The target is a bacterial two-component transcriptional regulator of the winged helix family. Its site combines a helical face, part hydrophobic and part charged, with neighbouring loops. The binder is a 64-residue miniprotein that presents two helices and their connecting loop.

Target sequence: MGEKRSPRVLVIEDDIELCKVLRTLLEQSGFRVDVAYDGETGLALLRKNHPAVAMIDIVLPRLNGLEIIAEIIRMVPEERPKILVLTGVASDSGITDQQWCEKLNVDAYISKPADPKHIVEVVNQLLA

Starting binder: PSPAEREARRKRLKKEIKAVILEIFALFDKVARLPYGSKERKATNDELIAVIHQLERLEIRLAQ

Predicted structure:
């Protein structure tokens, strides 16, 4: 039913092997996937391709993932992606997943280490 | 530095990082309350980005 364009997911993560696994699983789930290994490339792809979901690691080389989120909230509201934050920083800080989600106005938060299948399930849920 | 000194330094840096994250949360909230396109929203977002850079510097120090 319907030949709708497959949703695009942008993965901004510097762990190349995790990106390979996520791309494979996300493509198997029917998504179009872009991958960026640093924040500057990630922000450029965000602006170019208007993904439905941006998966963002907060701790990235060159451009911090929080800065990418700050740039998303500058965007026209109807062009903003759903945001999934994936990082280990929150577990060290004592800040809960709920606080990250509420305070950053992100749609989901997953602490590393995380099962890539669970990450894909969350992406599906964000677009359901 | 001794193991105890390294642990004390790590604890201090983690406290500083938490404080900066809470400041970032406050700035995100302030931006969200300001009218889209206003000068104040832009200025607050610029401040937010500056504090995010401060967080990045602290995280680099923690990794050392």
């Amino acid at each position: 039913m319907g030949e709708k364009r497959s949703p695009r997911v942008l993965v901004i993560e510097d762990d190349i092997e995790l990106c390979k696994v996520l791309r494979t699983l996300l493509e198997q789930s029917g998504f179009r996937v872009d991958v960026a290994y640093d924040g500057e490339t990630g922000l450029a792809l965000l602006r170019k391709n208007h993904p439905a979901v941006a998966m963002i690691d907060i701790v990235l080389p060159r451009l911090n993932g929080l800065e990418i989120i700050a740039e998303i909230i500058r965007m026209v509201p109807e062009e903003r992606p759903k945001i999934l934050v994936l990082t280990g920083v929150a577990s060290d800080s004592g800040i809960t997943d709920q606080q990250w989600c509420e305070k950053l106005n992100v749609d989901a938060y997953i602490s590393k280490p995380a099962d890539p299948k669970h990450i894909v399930e969350v992406v599906n849920q964000l677009l359901a | 530095p001794s193991p105890a000194e390294r642990e004390a330094r790590r604890k201090r840096l983690k406290k500083e990082i938490k404080a900066v994250i809470l400041e970032i949360f406050a700035l995100f909230d302030k931006v969200a309350r300001l009218p889209y396109g206003s000068k104040e929203r832009k200025a607050t977002n610029d401040e937010l980005i500056a504090v995010i850079h401060q967080l990045e510097r602290l995280e680099i120090r923690l990794a050392q």

Initially, binder helix 1 lays I21, F25 and F28 against a patch including target I69, I73, I95, W100 and L104, while helix 2 runs past target N64, L66, E67, A70 and R74. Structures and binding outcomes alike come from computed predictions, and none is measured. Each trial is compared with the parent, the best design so far, which changes only when a variant improves on it.

## Trial 1: Helix 2

D46E/I49Q/I52D appears strongly detrimental to predicted binding. In the parent, binder D46 forms a salt bridge with target R74, I49 touches E67, and I52 rests on N64, L66 and E67. No reliable pose emerges, but a carboxylate beside target L66 and E67 would plausibly sacrifice packing and add repulsion.

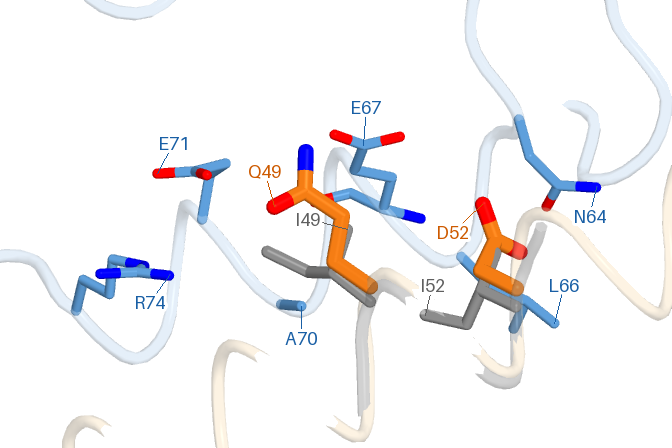
Binder I52D and I49Q, overlaid on the earlier pose near target N64, L66 and E67, with old side chains gray, new ones orange and target residues blue. Throughout, dashed lines are the polar contacts of just the one model drawn; the text goes by what most predictions agree on, which may be fewer bonds.

## Trial 2: Positions 41 and 48

Introducing R41M/L48R greatly decreases predicted affinity, leaving the binder's placement uncertain. Methionine cannot replace the hydrogen bond from binder R41 to the target I73 backbone, and arginine brings charge to where L48 meets target A70. Either could be responsible.

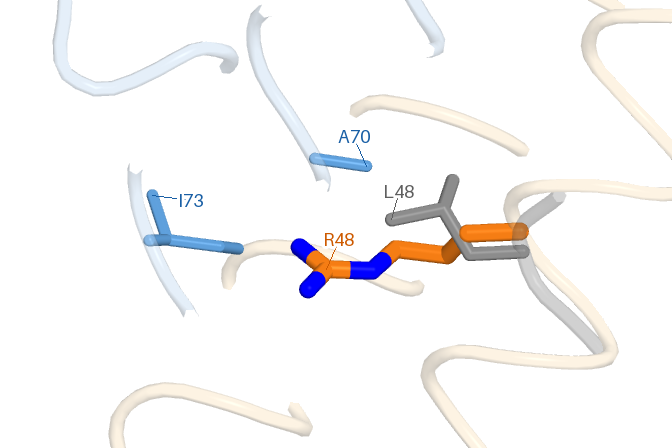
Binder L48R, overlaid on the earlier pose beside target A70 and I73.

## Trial 3: Positions 28 and 52

F28L/I52V strongly disfavors binding in the model, which finds no dependable pose. Binder F28 covers target I69, A70, I73 and L104, while I52 reaches L66. Both replacements are hydrophobic but smaller, suggesting that they underfill the interface.

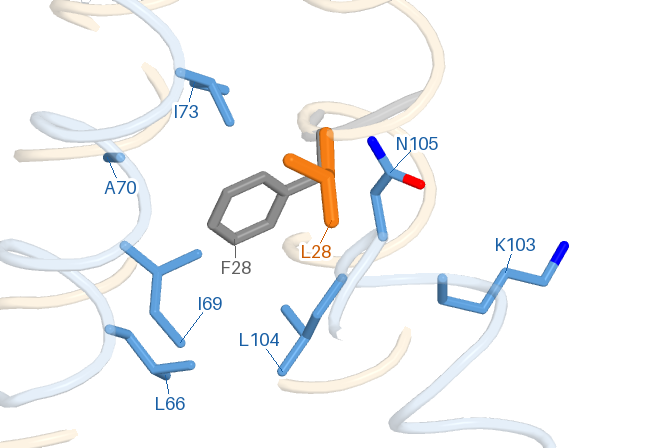
Binder F28L, overlaid on the earlier pose among target I69, A70, I73 and L104.

## Trial 4: Positions 21, 22 and 41

I21L/L22N/R41Y appears detrimental to predicted binding. Binder L21 keeps target W100 but exchanges I95 for A90, and N22 makes no stable contact. Y41 hydrogen-bonds to target E71 instead of the I73 backbone. The pose shifts and binder K18 also leaves I95, so reduced coverage there may contribute.

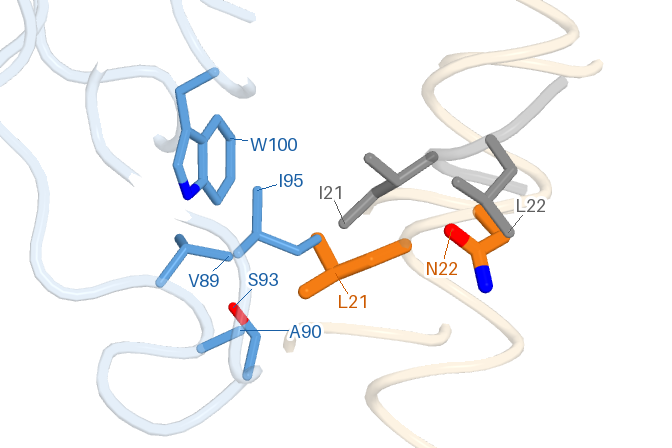
Binder I21L and L22N near target A90, I95 and W100.

## Trial 5: Positions 22, 25 and 55

Introducing L22I/F25Q/L55F sharply lowers predicted affinity, and no clear pose results. Binder L22 and L55 only graze the target, whereas F25 lies against I95, W100, K103 and L104. Replacing that ring with a polar amide is the likeliest cause, although it is not isolated.

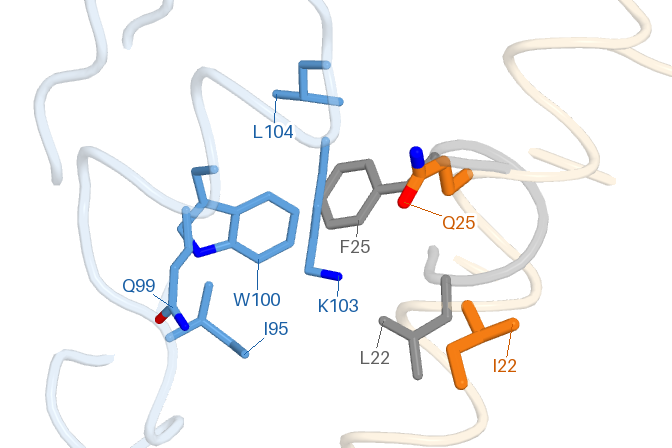
Binder F25Q and L22I near target I95, W100, K103 and L104.

## Trial 6: Positions 21 and 56

I21R/E56D is computed to disfavor binding strongly, with the pose unresolved. Binder E56 is peripheral, but I21 sits on target I95 and W100, a hydrophobic surface probably ill suited to a long, charged side chain.

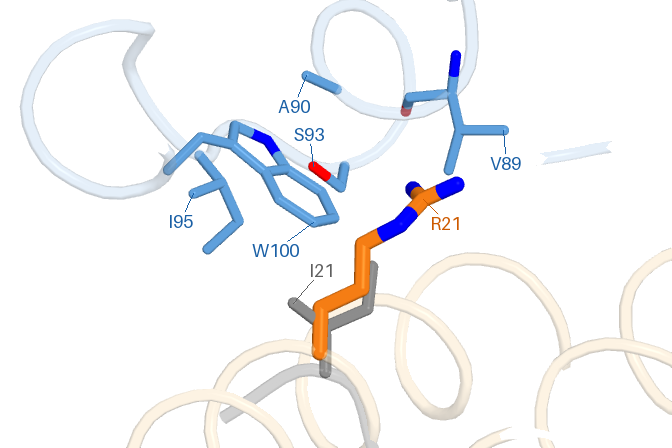
Binder I21R, overlaid on the earlier pose near target A90, I95 and W100.

## Trial 7: Positions 28 and 45

F28M/N45A appears highly detrimental in the prediction and yields no credible pose. Alanine removes the hydrogen bond from binder N45 to the target A70 backbone. Flexible methionine may also cover target I69, I73 and L104 less well than a flat ring.

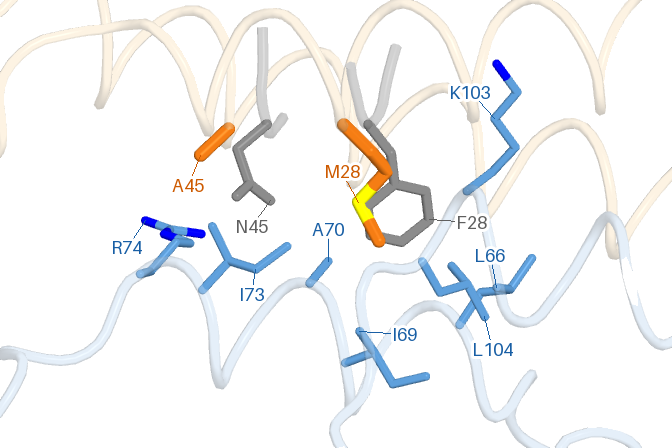
Binder F28M and N45A near target I69, A70, I73 and R74.

## Trial 8: Positions 36 and 49

Introducing Y36W/I49T increases predicted affinity, and the variant becomes the parent. Binder loop residue 36 moves from a hydrogen bond with the target R74 backbone to packing on E71. T49 hydrogen-bonds to target N64, where isoleucine had touched E67.

The pose shifts: binder F28 gains target L66 and R41 pairs with E71, while R41 and N45 lose their hydrogen bonds to the target backbone. The benefit may therefore reflect the whole rearrangement.

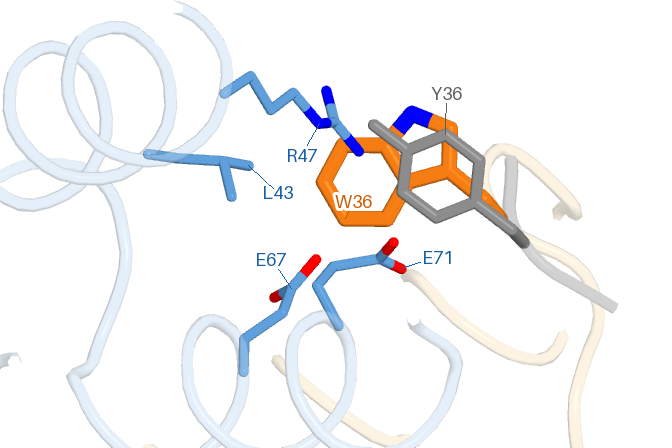
Binder Y36W near target R47, E67 and E71, with the old binder overlaid on the new pose.

## Trial 9: Positions 25, 34 and 48

F25Y/L34F/L48F strongly disfavors modelled binding, and no trustworthy pose is found. Binder L34 is marginal, but F25 occupies the patch around target W100 and L48 now rests on L66. An added hydroxyl or a bulkier ring may not fit these contacts.

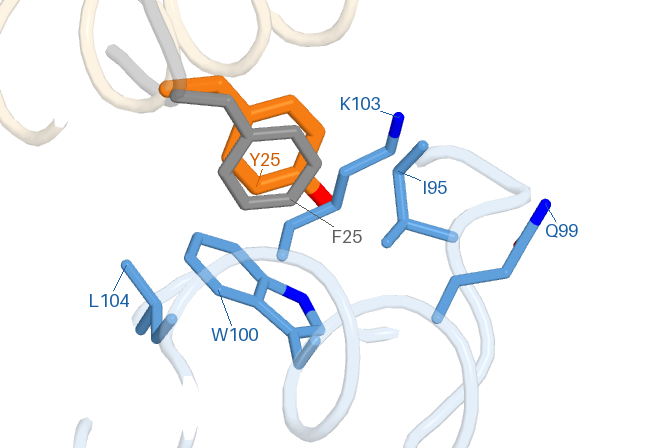
Binder F25Y near target I95, W100, K103 and L104.

## Trial 10: Positions 22, 36 and 41

L22Y/W36R/R41Q appears beneficial to predicted binding and is carried forward. Binder Y22 packs against target I95, which leucine only brushed, and hydrogen-bonds to Q99. R36 takes over the salt bridge to target E71, despite lying near R47, while neutral Q41 removes a positive charge beside R74.

The backbones of binder V31, A32 and L34 gain hydrogen bonds to target R74. Relocating the charge plausibly lets that arginine settle against the end of helix 1, where exposed carbonyls suit it.

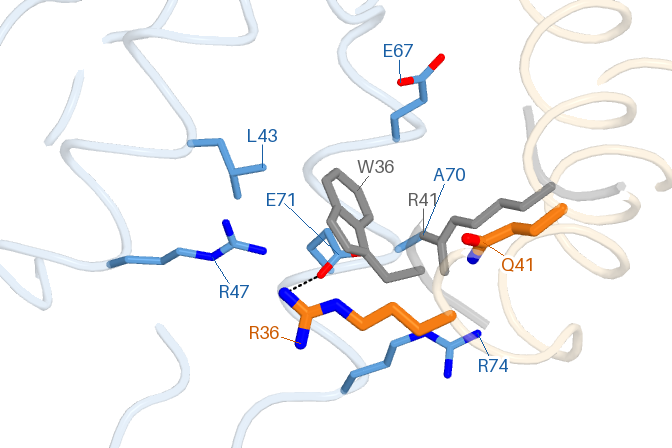
Binder W36R and R41Q near target R47, E71 and R74.

## Trial 11: Positions 31 and 35

Introducing V31P/P35A greatly reduces predicted affinity. Binder P31 retains the backbone bond to target R74, but A32 loses its own, A35 drifts from R74, and L48 leaves L66. Placing proline in the helix while removing one from the loop may distort this turn.

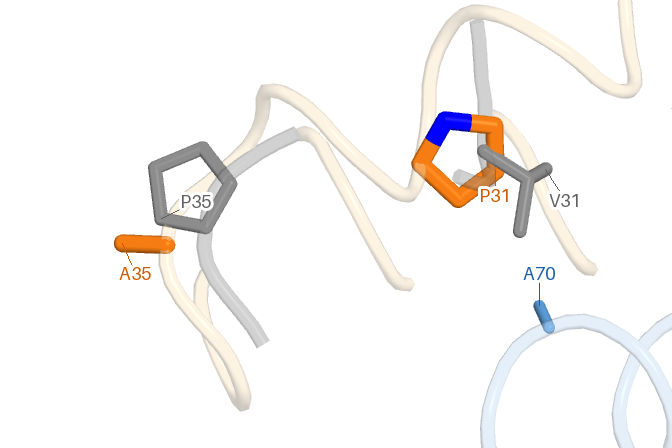
Binder V31P and P35A, with target A70.

## Trial 12: Positions 24, 28 and 59

I24V/F28Y/E59N has a roughly neutral influence on predicted binding, so the parent stays. Binder position 24 still only skims target L66. Y28 keeps most of the ring's packing, losing target I73 but hydrogen-bonding to the L104 backbone. The shorter N59 keeps target V89 but loses A90. Gains and losses may cancel.

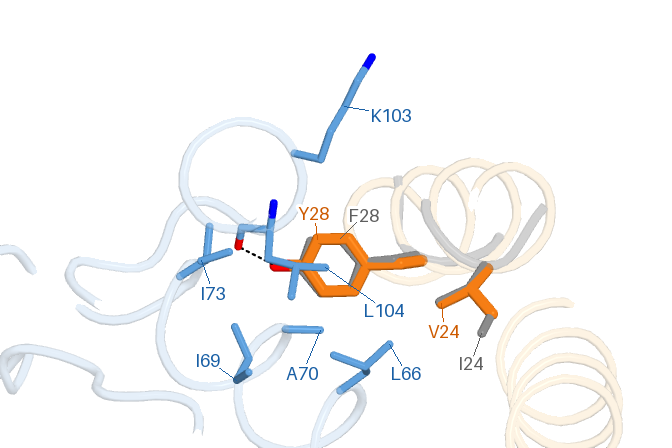
Binder F28Y and I24V near target L66, I69, I73 and L104.

## Trial 13: Positions 32, 41 and 56

A32D/Q41Y/E56Q appears detrimental to modelled binding. Binder D32 preserves the backbone bond to target R74, Y41 makes only glancing contacts, and Q56 loosens the packing on V59. These modest changes do not clearly explain the decline.

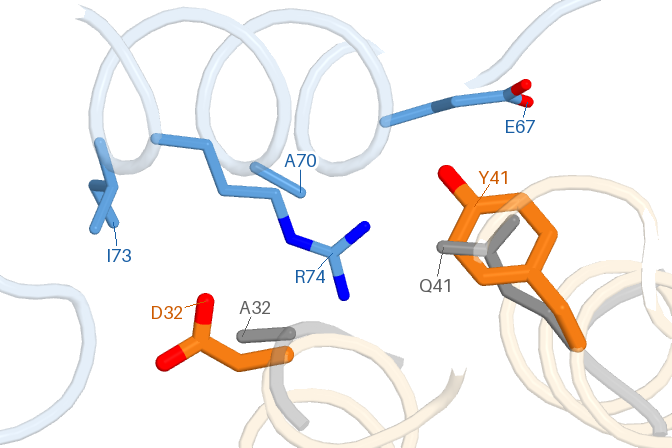
Binder A32D and Q41Y near target E67, A70 and R74.

## Trial 14: Positions 24 and 59

Introducing I24M/E59Q raises predicted affinity, giving a new parent. Binder M24 packs on target L66 and W100, whereas isoleucine scarcely reached L66. Q59 exchanges a hydrogen bond to the target A90 backbone for bonds to the V89 and S91 backbone. Methionine's reach and glutamine's ability to donate hydrogen bonds may both help, even as binder K14 loses its salt bridge to target D92.

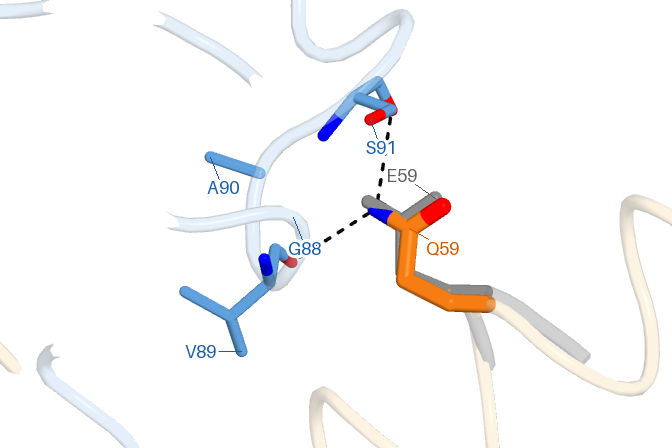
Binder E59Q beside target V89, A90 and S91.

## Trial 15: Positions 21 and 25

I21M/F25D is predicted to disfavor binding strongly, leaving no convincing pose. Both parent residues contact target I95 and W100. Burying aspartate there is probably costly, and that obscures any effect of methionine.

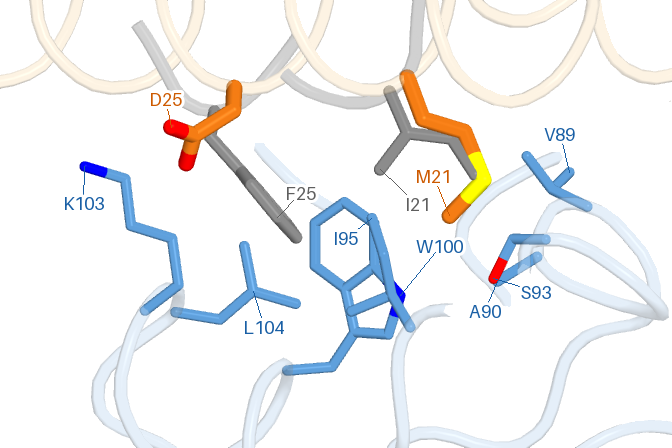
Binder I21M and F25D, overlaid on the earlier pose near target I95, W100 and L104.

## Trial 16: Positions 32 and 33

A32R/R33Q appears inconsequential for predicted binding and is not retained. Binder R32 adds contact with target A70, while Q33 loses a faint one with R74 and F25 slips off I95. The bond from position 32 to target R74 persists, as it did with aspartate, presumably because it uses the backbone.

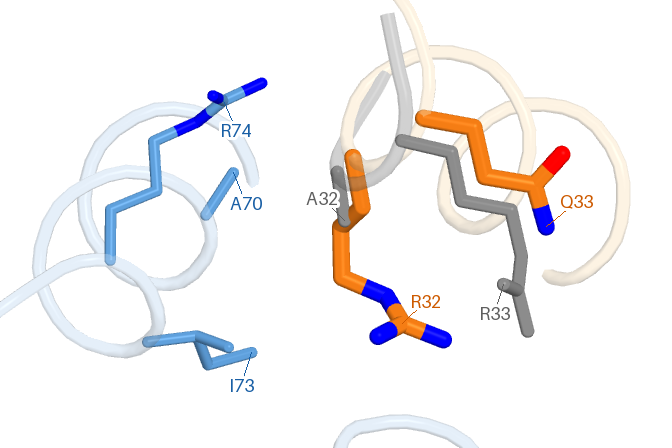
Binder A32R and R33Q near target A70, I73 and R74.

## Trial 17: Positions 18, 21 and 45

Introducing K18N/I21T/N45I increases predicted affinity, and this variant replaces the parent. Binder N18 trades packing on target I95 for a hydrogen bond to the S93 backbone. T21 keeps target A90, I95 and W100 and adds S93, while I45 touches E67 without asparagine's hydrogen bond. Binder I17 and L55 also gain target A90, suggesting that smaller side chains let this loop approach more closely.

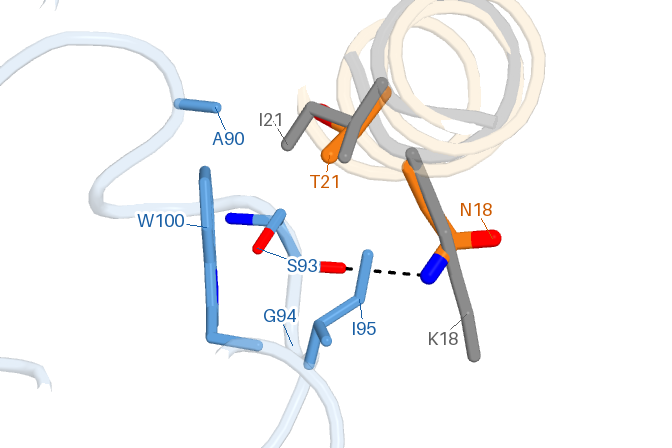
Binder I21T and K18N near target A90, S93, I95 and W100.

## Trial 18: Positions 21, 28 and 62

T21Y/F28L/L62H strongly disfavors computed binding, and the pose is uncertain. Tyrosine may crowd the space binder T21 occupies by target A90 and W100, leucine removes the ring at position 28, and histidine alters the contact of L62 with target D92. Their contributions cannot be separated.

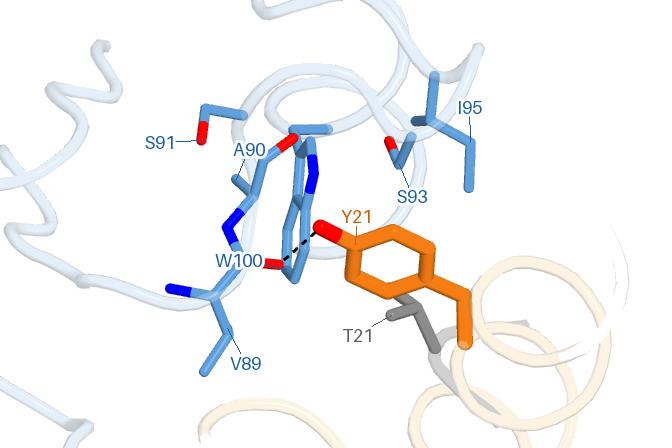
Binder T21Y near target A90, S93, I95 and W100.

## What the target asks of a binder

The best design comes from trial 17, with a confidently modelled interface and far better predicted binding than the start. It carries K18N/I21T/L22Y/I24M/Y36R/R41Q/N45I/I49T/E59Q.

Final binder: PSPAEREARRKRLKKEINAVTYEMFALFDKVARLPRGSKEQKATIDELTAVIHQLERLQIRLAQ

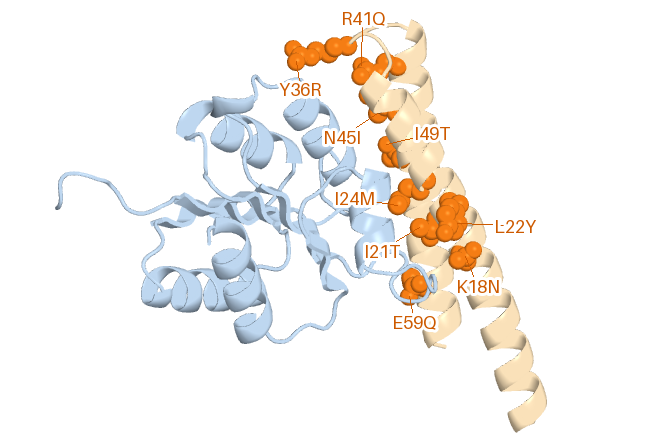
The final complex, with the target pale blue, the binder pale orange and side chains that differ from the start as orange spheres.

Because substitutions always come in groups, preferences at single positions remain inferences. The predictions favor a hydrophobic core on binder helix 1: phenylalanine at 25 against target I95, W100 and L104, an aromatic ring at 28 against L66, I69 and A70, and methionine at 24 reaching L66 and W100. Y22 covers target I95, and L48 and I52 support the core from helix 2.

Around this core, they favor compact T21 and N18 beside target S93, Q59 against the loop around S91, and T49 bonding to N64. Binder R36 pairs with target E71, a small neutral residue such as glutamine suits position 41, and the backbone at 31, 32 and 34 receives target R74.

The predictions argue against replacing binder F25, losing the ring at 28, placing long or bulky residues at 21, charging or resizing 48 and 52, putting tyrosine at 41, and rearranging prolines around the end of helix 1.